Scientist: The target is a DUF2288 family protein from Gammaproteobacteria, possibly a single domain: MTDDLSQLIAEEKAKILAQTALIDWPALEKFYAQGKIILVDQSVNLVDVAYHLTLNNDDVIEQLISAELLTREFNPQAKRWHETQQQVWCVVIKPWVLVQATKD

The starting binder is a nanobody, numbered sequentially along its chain: EVQLQESGGGLVQAGGSLRLSCAASGRSIRAYLMGWFRQAPGKEREFVAEISVKGSITYYADSVKGRFTISRDNAKNTVYLQMNSLKPEDTAVYYCAARSFIRPEYKYWGQGTQVTVSS

Structure prediction before any mutation:
């Protein structure tokens, strides 16, 4: 892997990170009802997942789903976030909205 | 690579019931939405039902709503289609299929099982 490829990857991830924000969960609830939200497990780097989505890297995404590190079905967690007015990390990779719990 | 094999088809009288099974091998279905499709002679393949990865969301074609139920058992790597109140119009080859939730296209397909509903 050349330095040029590594630099391009780093630049693309930096663009994704710049679009990542803390958002109150209630502002995202309509997107959850529409099936547009992907919950990213805290053990996985949110920006890395978003990057693989931009590449359409289906094999990586399928592996993460199979390992239960990505899901669109998290009603118990969504209910808790509604009750606590939780802030979450959020980045949009159309048509998806990726979210991740803040640590601790 | 997921390999899908349907079973449970056969001949049944109108008003009867059948349960189709789709056994998966090669890879776990935990990564995939699972669907059932059918194709009658001389017609295009049509959507029947779909179930989400964890099973919390299901979709049905209007023609089968209330009569058919899709379910999955990820531990057994198997998907089911319970078909009740069968009609002659339900006669078709039924296919199991799998897709990633990030793609609208079904990627993996079974070979099909024949369901014939007699009047």
């Amino acid at each position: 892997m050349t330095d040029d490829l590594s630099q391009l990857i780093a630049e693309e991830k930096a663009k994704i990170l710049a679009q990542t924000a803390l958002i109150d969960w209630p502002a995202l609830e309509k997107f959850y009802a529409q099936g547009k939200i992907i919950l990213v497990d805290q053990s996985v780097n949110l920006v890395d997942v978003a990057y693989h989505l931009t590449l359409n890297n289906d094999d990586v995404i399928e592996q993460l789903i199979s390992a239960e590190l990505l899901t669109r079905e998290f009603n118990p967690q969504a209910k808790r976030w509604h009750e606590t007015q939780q802030q979450v990390w959020c980045v949009v990779i159309k048509p998806w909205v990726l979210v991740q719990a803040t640590k601790d | 690579e997921v390999q899908l094999q349907e079973s449970g088809g056969g001949l049944v009288q109108a008003g009867g019931s059948l349960r189709l099974s789709c056994a998966a091998s090669g890879r776990s279905i935990r990564a995939y939405l699972m669907g059932w499709f059918r194709q009658a002679p001389g017609k295009e393949r049509e959507f029947v039902a779909e179930i989400s990865v964890k099973g919390s969301i299901t979709y049905y074609a209007d023609s089968v709503k209330g009569r058919f139920t899709i379910s999955r058992d990820n531990a057994k790597n198997t998907v089911y289609l319970q078909m009740n109140s069968l009609k002659p119009e339900d006669t078709a080859v039924y296919y199991c299929a799998a897709r990633s939730f990030i793609r609208p296209e079904y990627k993996y397909w079974g070979q099909g099982t024949q369901v014939t509903v007699s009047s």

Colleague: Every structure and binding effect here is computed, not measured.

Scientist: The first variant pairs S28Y in CDR1 with F101M in CDR3. Ser28 has no steady contact, while Phe101 rests against target Ile38, Ile65, Arg72 and Trp96. Is the pair tolerated without loss of affinity?

Colleague: Yes, and predicted affinity even improves, making this the working design. Tyr28 lies against target Glu62, Gln63 and Ser66. Met101 trades target Trp96 for Thr71 and adds a backbone hydrogen bond to Arg72. Either the added aromatic surface or methionine's flexibility could help.

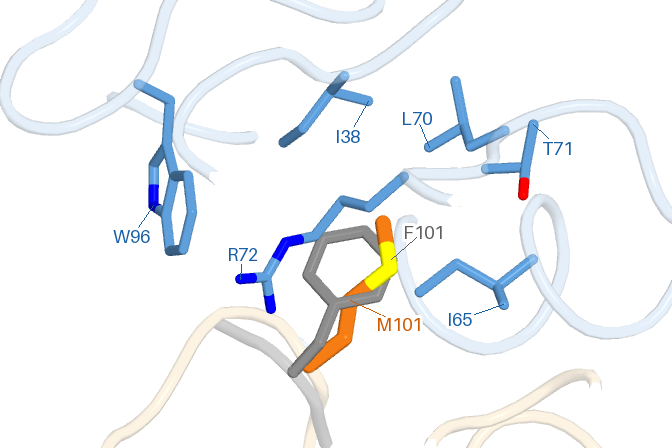
F101M near target Ile38, Ile65, Arg72 and Trp96, with the old side chain gray, the new one orange and target residues blue. These views use one predicted model apiece and draw its polar contacts as dashes; only those that persist from model to model count as bonds in the text.

Scientist: Tyr32 in CDR1 hydrogen-bonds to and leans on target Glu62, which Ser100 in CDR3 only grazes. What's the likely effect of Y32H with S100R?

Colleague: Likely no real change, so the working design stays. Arg100 forms salt bridges with target Asp58 and Glu62, but His32 scarcely reaches Glu62. Gain and loss may cancel.

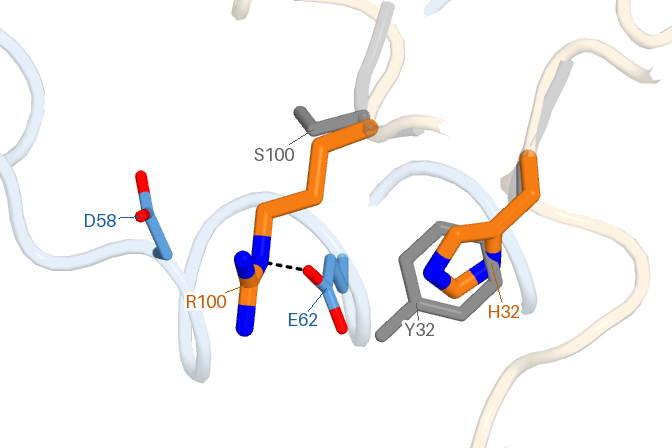
S100R and Y32H beside target Asp58 and Glu62.

Scientist: Next, Y32L replaces that same tyrosine, and I57P replaces a CDR2 residue brushing target Glu73. Is this variant going to bind worse?

Colleague: Yes, far worse by prediction, with no reliable binding pose. Leucine cannot hydrogen-bond to the glutamate, and proline may distort CDR2.

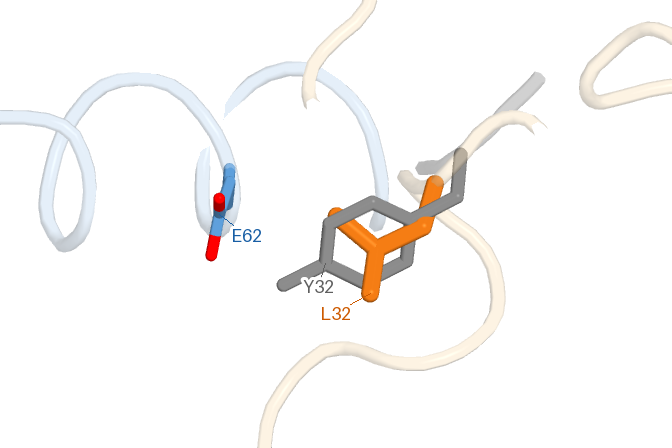
Y32L beside target Glu62.

Scientist: Are G55A and S100T tolerated? Gly55 lightly touches target Glu73, and Ser100 target Glu62.

Colleague: No, predicted affinity is lost. Thr100 settles against Glu62 and Ala55 adds little, while binder Arg103 loses a hydrogen bond to target Asn56. Possibly the CDR2 turn needs glycine's flexibility.

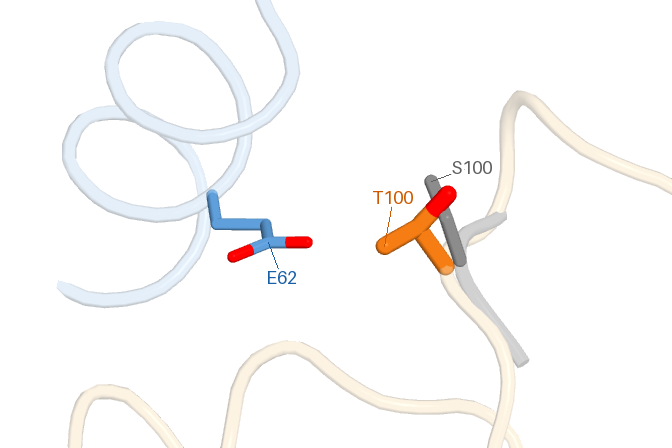
S100T beside target Glu62.

Scientist: Tyr28 covers target Glu62, Gln63 and Ser66, and Val53 makes a backbone hydrogen bond to target Glu73. What should Y28F with V53N do?

Colleague: Likely weaken binding. Phe28 keeps the same neighbors, but Asn53 loses that bond, and binder Met101 loses its bond to target Arg72. That casts suspicion on V53N without isolating it.

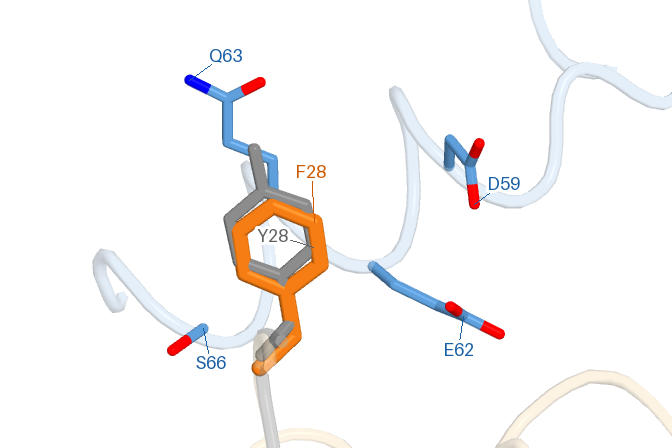
Y28F near target Asp59, Glu62, Gln63 and Ser66.

Scientist: Ser56 hydrogen-bonds to target Glu73 through backbone and side chain, while Ile57 hardly meets it. Will S56T with I57Y bind worse?

Colleague: No, better in the prediction, and both substitutions enter the working design. Thr56 keeps the bonds and adds packing against Glu73. Tyr57 also presses against it and hydrogen-bonds to target Asn75. Together they probably enclose the glutamate more snugly.

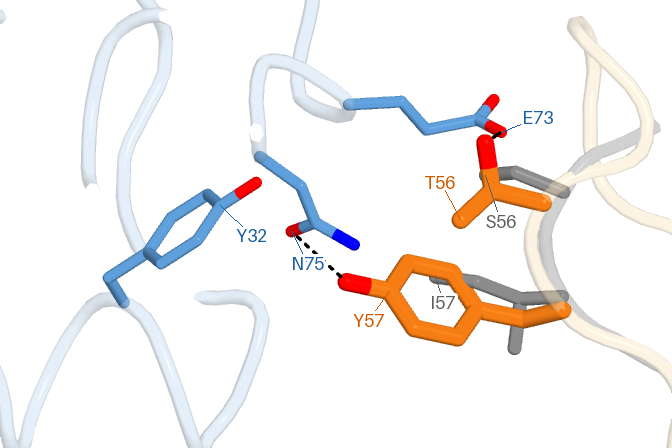
S56T and I57Y near target Tyr32, Glu73 and Asn75.

Scientist: Are R30F and M101L tolerated? Arg30 in CDR1 skims target Ser66. Met101 sits among target Ile38, Ile65, Leu70, Thr71 and Arg72, with its backbone bond to the last.

Colleague: No, predicted affinity falls sharply, and no dependable pose emerges. Branched leucine may fit poorly, or losing a positive charge may hurt near this acidic surface.

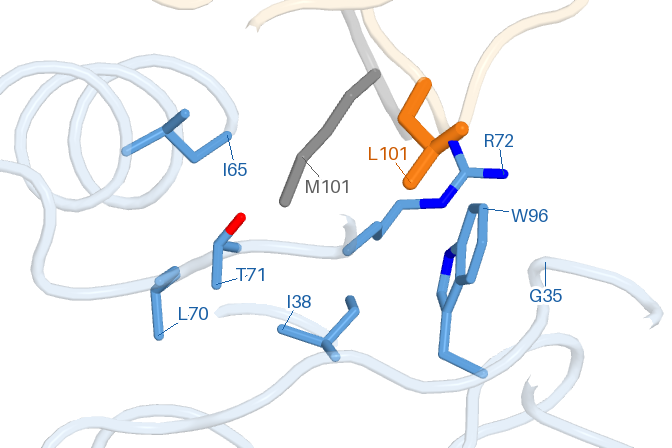
M101L, laid onto the earlier design's pose, among target Ile38, Ile65, Leu70, Thr71, Arg72 and Trp96.

Scientist: What's the likely effect of Y32K with K54S? Tyr32 still bonds to target Glu62, and Lys54 lies along target Glu73, making a backbone hydrogen bond.

Colleague: Likely a large loss in binding. Yet Lys32 forms a salt bridge with Glu62, and Ser54 adds a hydrogen bond to Glu73. Binder Met101 does lose target Thr71 and its bond to Arg72, but the contacts hardly explain such a drop.

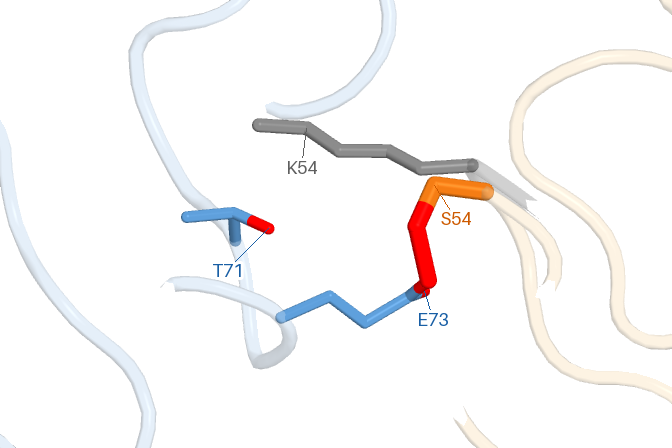
K54S near target Thr71 and Glu73.

Scientist: Ser52 and Thr56 both hydrogen-bond to target Glu73. Is a variant with S52H and T56L going to bind worse?

Colleague: Yes, the prediction is much worse and yields no trustworthy pose. Small hydroxyl side chains suit a carboxylate, and these bulkier replacements probably crowd it out.

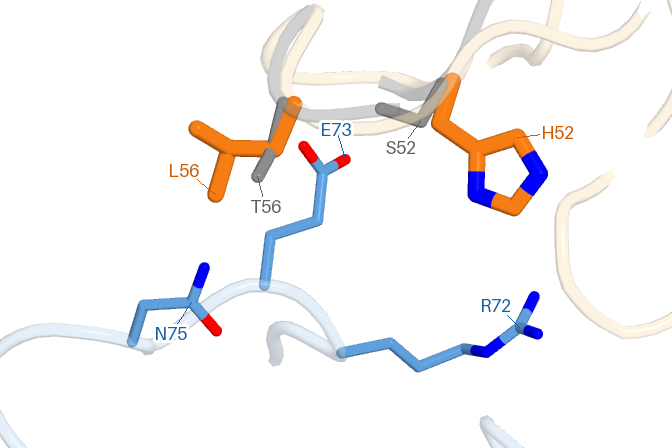
T56L and S52H near target Arg72, Glu73 and Asn75.

Scientist: Lys54 rests on target Glu73 with its backbone bond, and Gly55 just brushes it. Does the loop tolerate K54R with G55D?

Colleague: No, modelled affinity declines. Arg54 gains hydrogen bonds to target Thr71 and the Glu73 backbone, and Asp55 makes a backbone bond to Glu73. Still, an aspartate so near a glutamate may repel it, or the turn may miss its glycine.

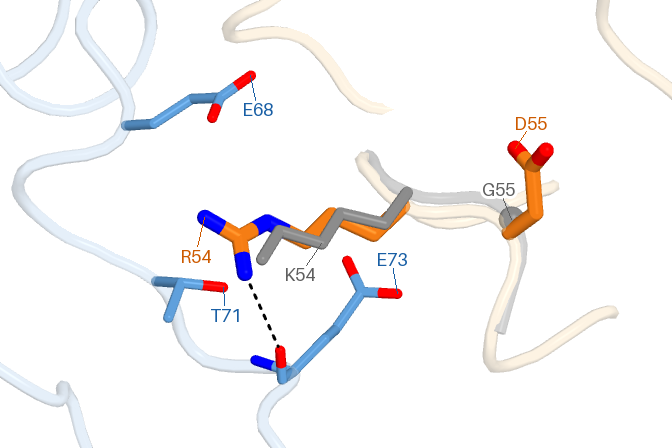
K54R and G55D near target Glu68, Thr71 and Glu73.

Scientist: Now Y32K returns, with I102L in CDR3. Tyr32 bonds to target Glu62, and Ile102 contacts target Ile61 and Trp96. What's the likely effect?

Colleague: Likely a gain in binding, and this becomes the working design. Lys32 pairs with Glu62, while Leu102 extends to target Leu53, Asn56 and Asp58, perhaps filling that patch better. Binder Tyr57 also gains contact with target Gly35 and the target's Tyr32 backbone. In hindsight K54S looks responsible for the earlier drop, unless Leu102 compensates here.

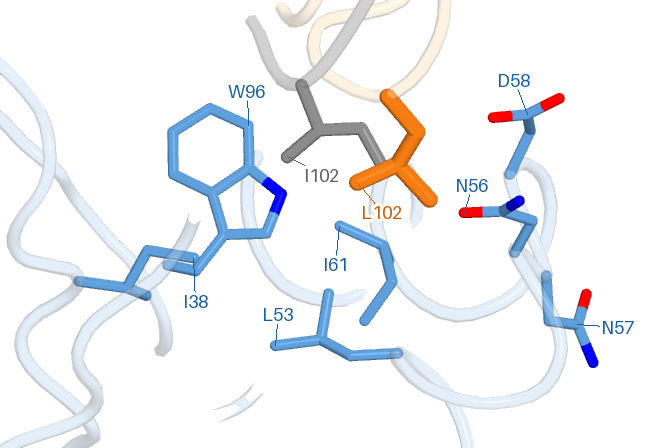
I102L among target Leu53, Asn56, Asp58, Ile61 and Trp96.

Scientist: K32Y undoes the substitution bridging to target Glu62, and Y59W alters a CDR2 residue grazing target Gln34. Will that bind worse?

Colleague: Yes, worse as modelled. Binder Tyr32 regains its hydrogen bond to Glu62, but Trp59 finds no steady partner, and binder Tyr57 loses its newest contacts. The charge pair may be preferable, though Trp59 could contribute to the loss.

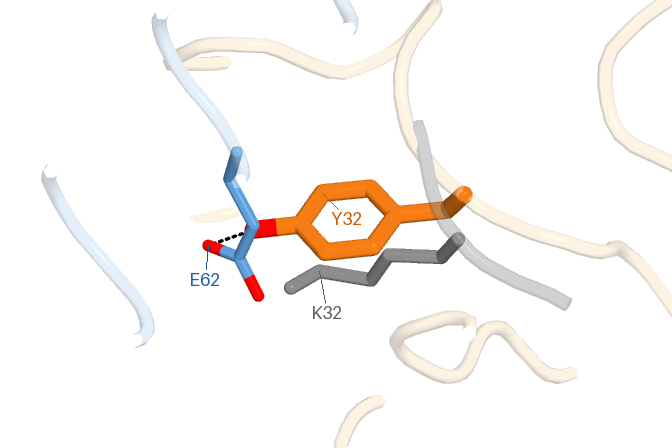
K32Y beside target Glu62.

Scientist: Is K32Y tolerated alongside Y28D? Lys32 pairs with target Glu62, and Tyr28 lies over Glu62 and Gln63.

Colleague: No, affinity is predicted to drop. Binder Tyr32 again hydrogen-bonds to Glu62, while Asp28 only skims target Ser66. Binder Arg27 and Arg30 gain salt bridges, but apparently these cannot offset losing a ring and making the loop more negative beside an acidic helix.

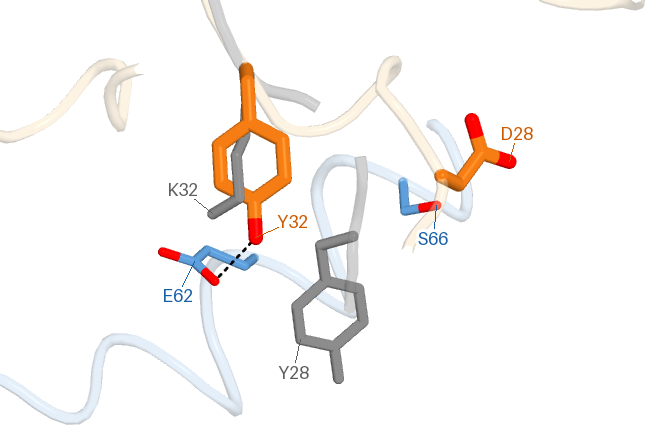
Y28D and K32Y near target Glu62 and Ser66, with the old binder laid onto the new pose.

Scientist: What about exchanging that salt-bridging lysine through K32Y together with Y57I? Tyr57 contacts target Gly35, Arg72 and Glu73, and hydrogen-bonds to the backbone of target Tyr32 and Arg72.

Colleague: Likely a loss in binding. Binder Tyr32 bonds to target Glu62 as before, but Ile57, lacking the reach and the hydroxyl, barely meets Glu73. All three reversions to tyrosine fare worse, which favors Lys32, although each carries another substitution.

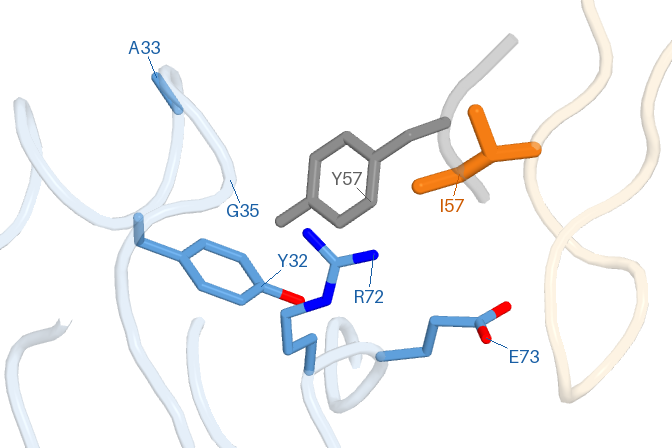
Y57I near target Tyr32, Gly35, Arg72 and Glu73.

Scientist: Y57L replaces the same tyrosine, and L102H changes the leucine nestled among target Leu53, Asn56, Asp58, Ile61 and Trp96. Is this going to bind worse?

Colleague: Yes, far worse by prediction. Leu57 loses the tyrosine's bonds. His102 hydrogen-bonds to Asp58, but puts a polar ring into a largely hydrophobic patch, probably at a cost. Binder Arg99 also ends up near the like-charged target Arg72.

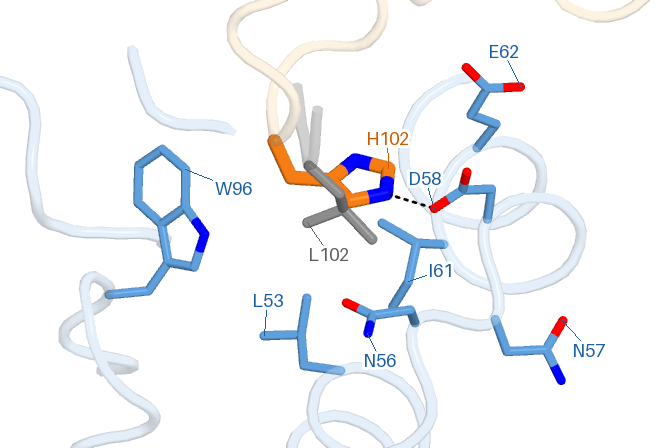
L102H among target Leu53, Asp58, Ile61 and Trp96.

Scientist: Are M101W and R103H tolerated? Met101 now touches target Arg72 and Trp96. Arg103 forms a salt bridge with target Asp58 and bonds to the Asn56 backbone.

Colleague: No, computed affinity is lost. Trp101 reaches more broadly, including target Ile38, Ile61 and Ile65, but leaves Trp96. His103 keeps only a hydrogen bond to Asp58. The missing salt bridge may outweigh the extra packing.

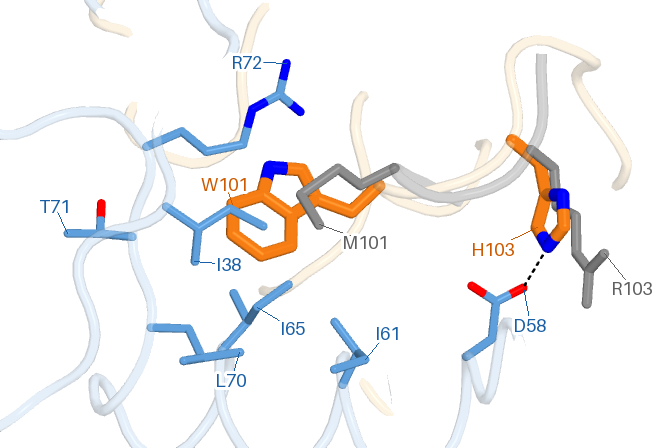
M101W and R103H near target Ile38, Asp58, Ile61, Ile65 and Arg72.

Scientist: Leu33 in CDR1 lightly touches target Arg72, and Gly55 now makes a backbone bond to target Glu73. What's the likely effect of L33W with G55A?

Colleague: Likely a steep loss. Trp33 gains nothing, Ala55 loses the bond, and binder Met101 slips off target Trp96. Tryptophan's bulk may shift the loops. Every variant replacing Gly55 also fares worse, consistent with a turn that needs glycine.

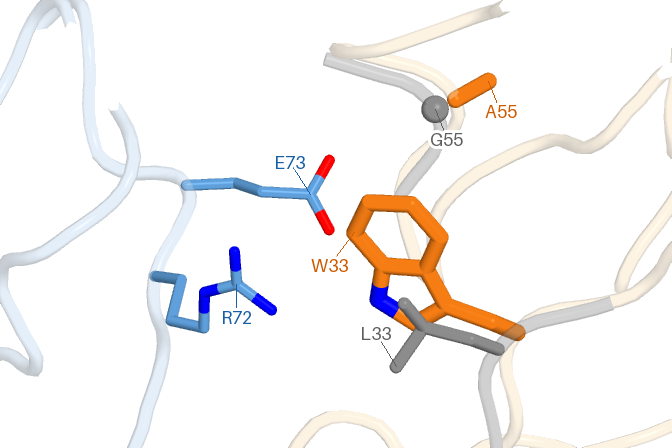
G55A and L33W near target Arg72 and Glu73.

Scientist: Thr56 hydrogen-bonds to target Glu73, and Ser100 now to target Asp58. Will T56I with S100A bind worse?

Colleague: Yes, predicted binding is much weaker. Ile56 retains the backbone bond and packing, but both side-chain hydrogen bonds disappear, and Ala100 only grazes target Glu62. The carboxylates probably need those hydroxyl partners.

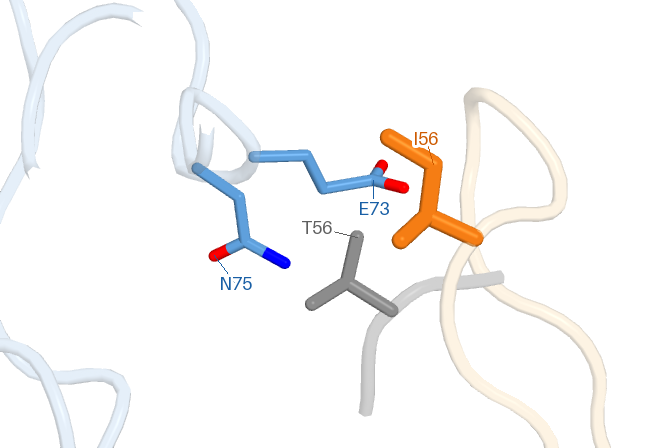
T56I near target Glu73 and Asn75.

Scientist: Which design comes out best overall?

Colleague: The one carrying S28Y, Y32K, S56T, I57Y, F101M and I102L, predicted to bind far better than the start, with a confidently modelled interface: EVQLQESGGGLVQAGGSLRLSCAASGRYIRAKLMGWFRQAPGKEREFVAEISVKGTYTYYADSVKGRFTISRDNAKNTVYLQMNSLKPEDTAVYYCAARSMLRPEYKYWGQGTQVTVSS

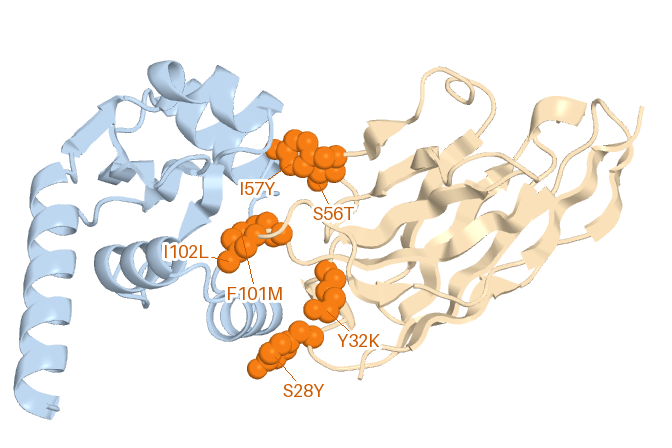
The final complex, with the target pale blue, the binder pale orange and side chains differing from the start as orange spheres.

Scientist: So what does this target want from a binder?

Colleague: The predictions favor positive or hydrogen-bonding partners for its acidic residues. Binder Arg27 pairs with target Asp59, Lys32 with Glu62, and Arg103 and Ser100 with Asp58. Target Glu73 is cradled by the CDR2 backbone and the small hydroxyl side chains of Ser52 and Thr56, with Val53, Lys54 and Gly55 best retained.

They also favor tyrosine at binder position 28, over target Glu62 and Gln63, and at 57, reaching the target's backbone. Flexible Met101 and hydrophobic Leu102 suit the patch around target Trp96.

They disfavor bulky or nonpolar replacements for the hydroxyl residues around Glu73, aspartate near the target's acids, aliphatic residues at 57 and a polar ring at 102. Because the substitutions come in pairs, each single-position preference remains an inference.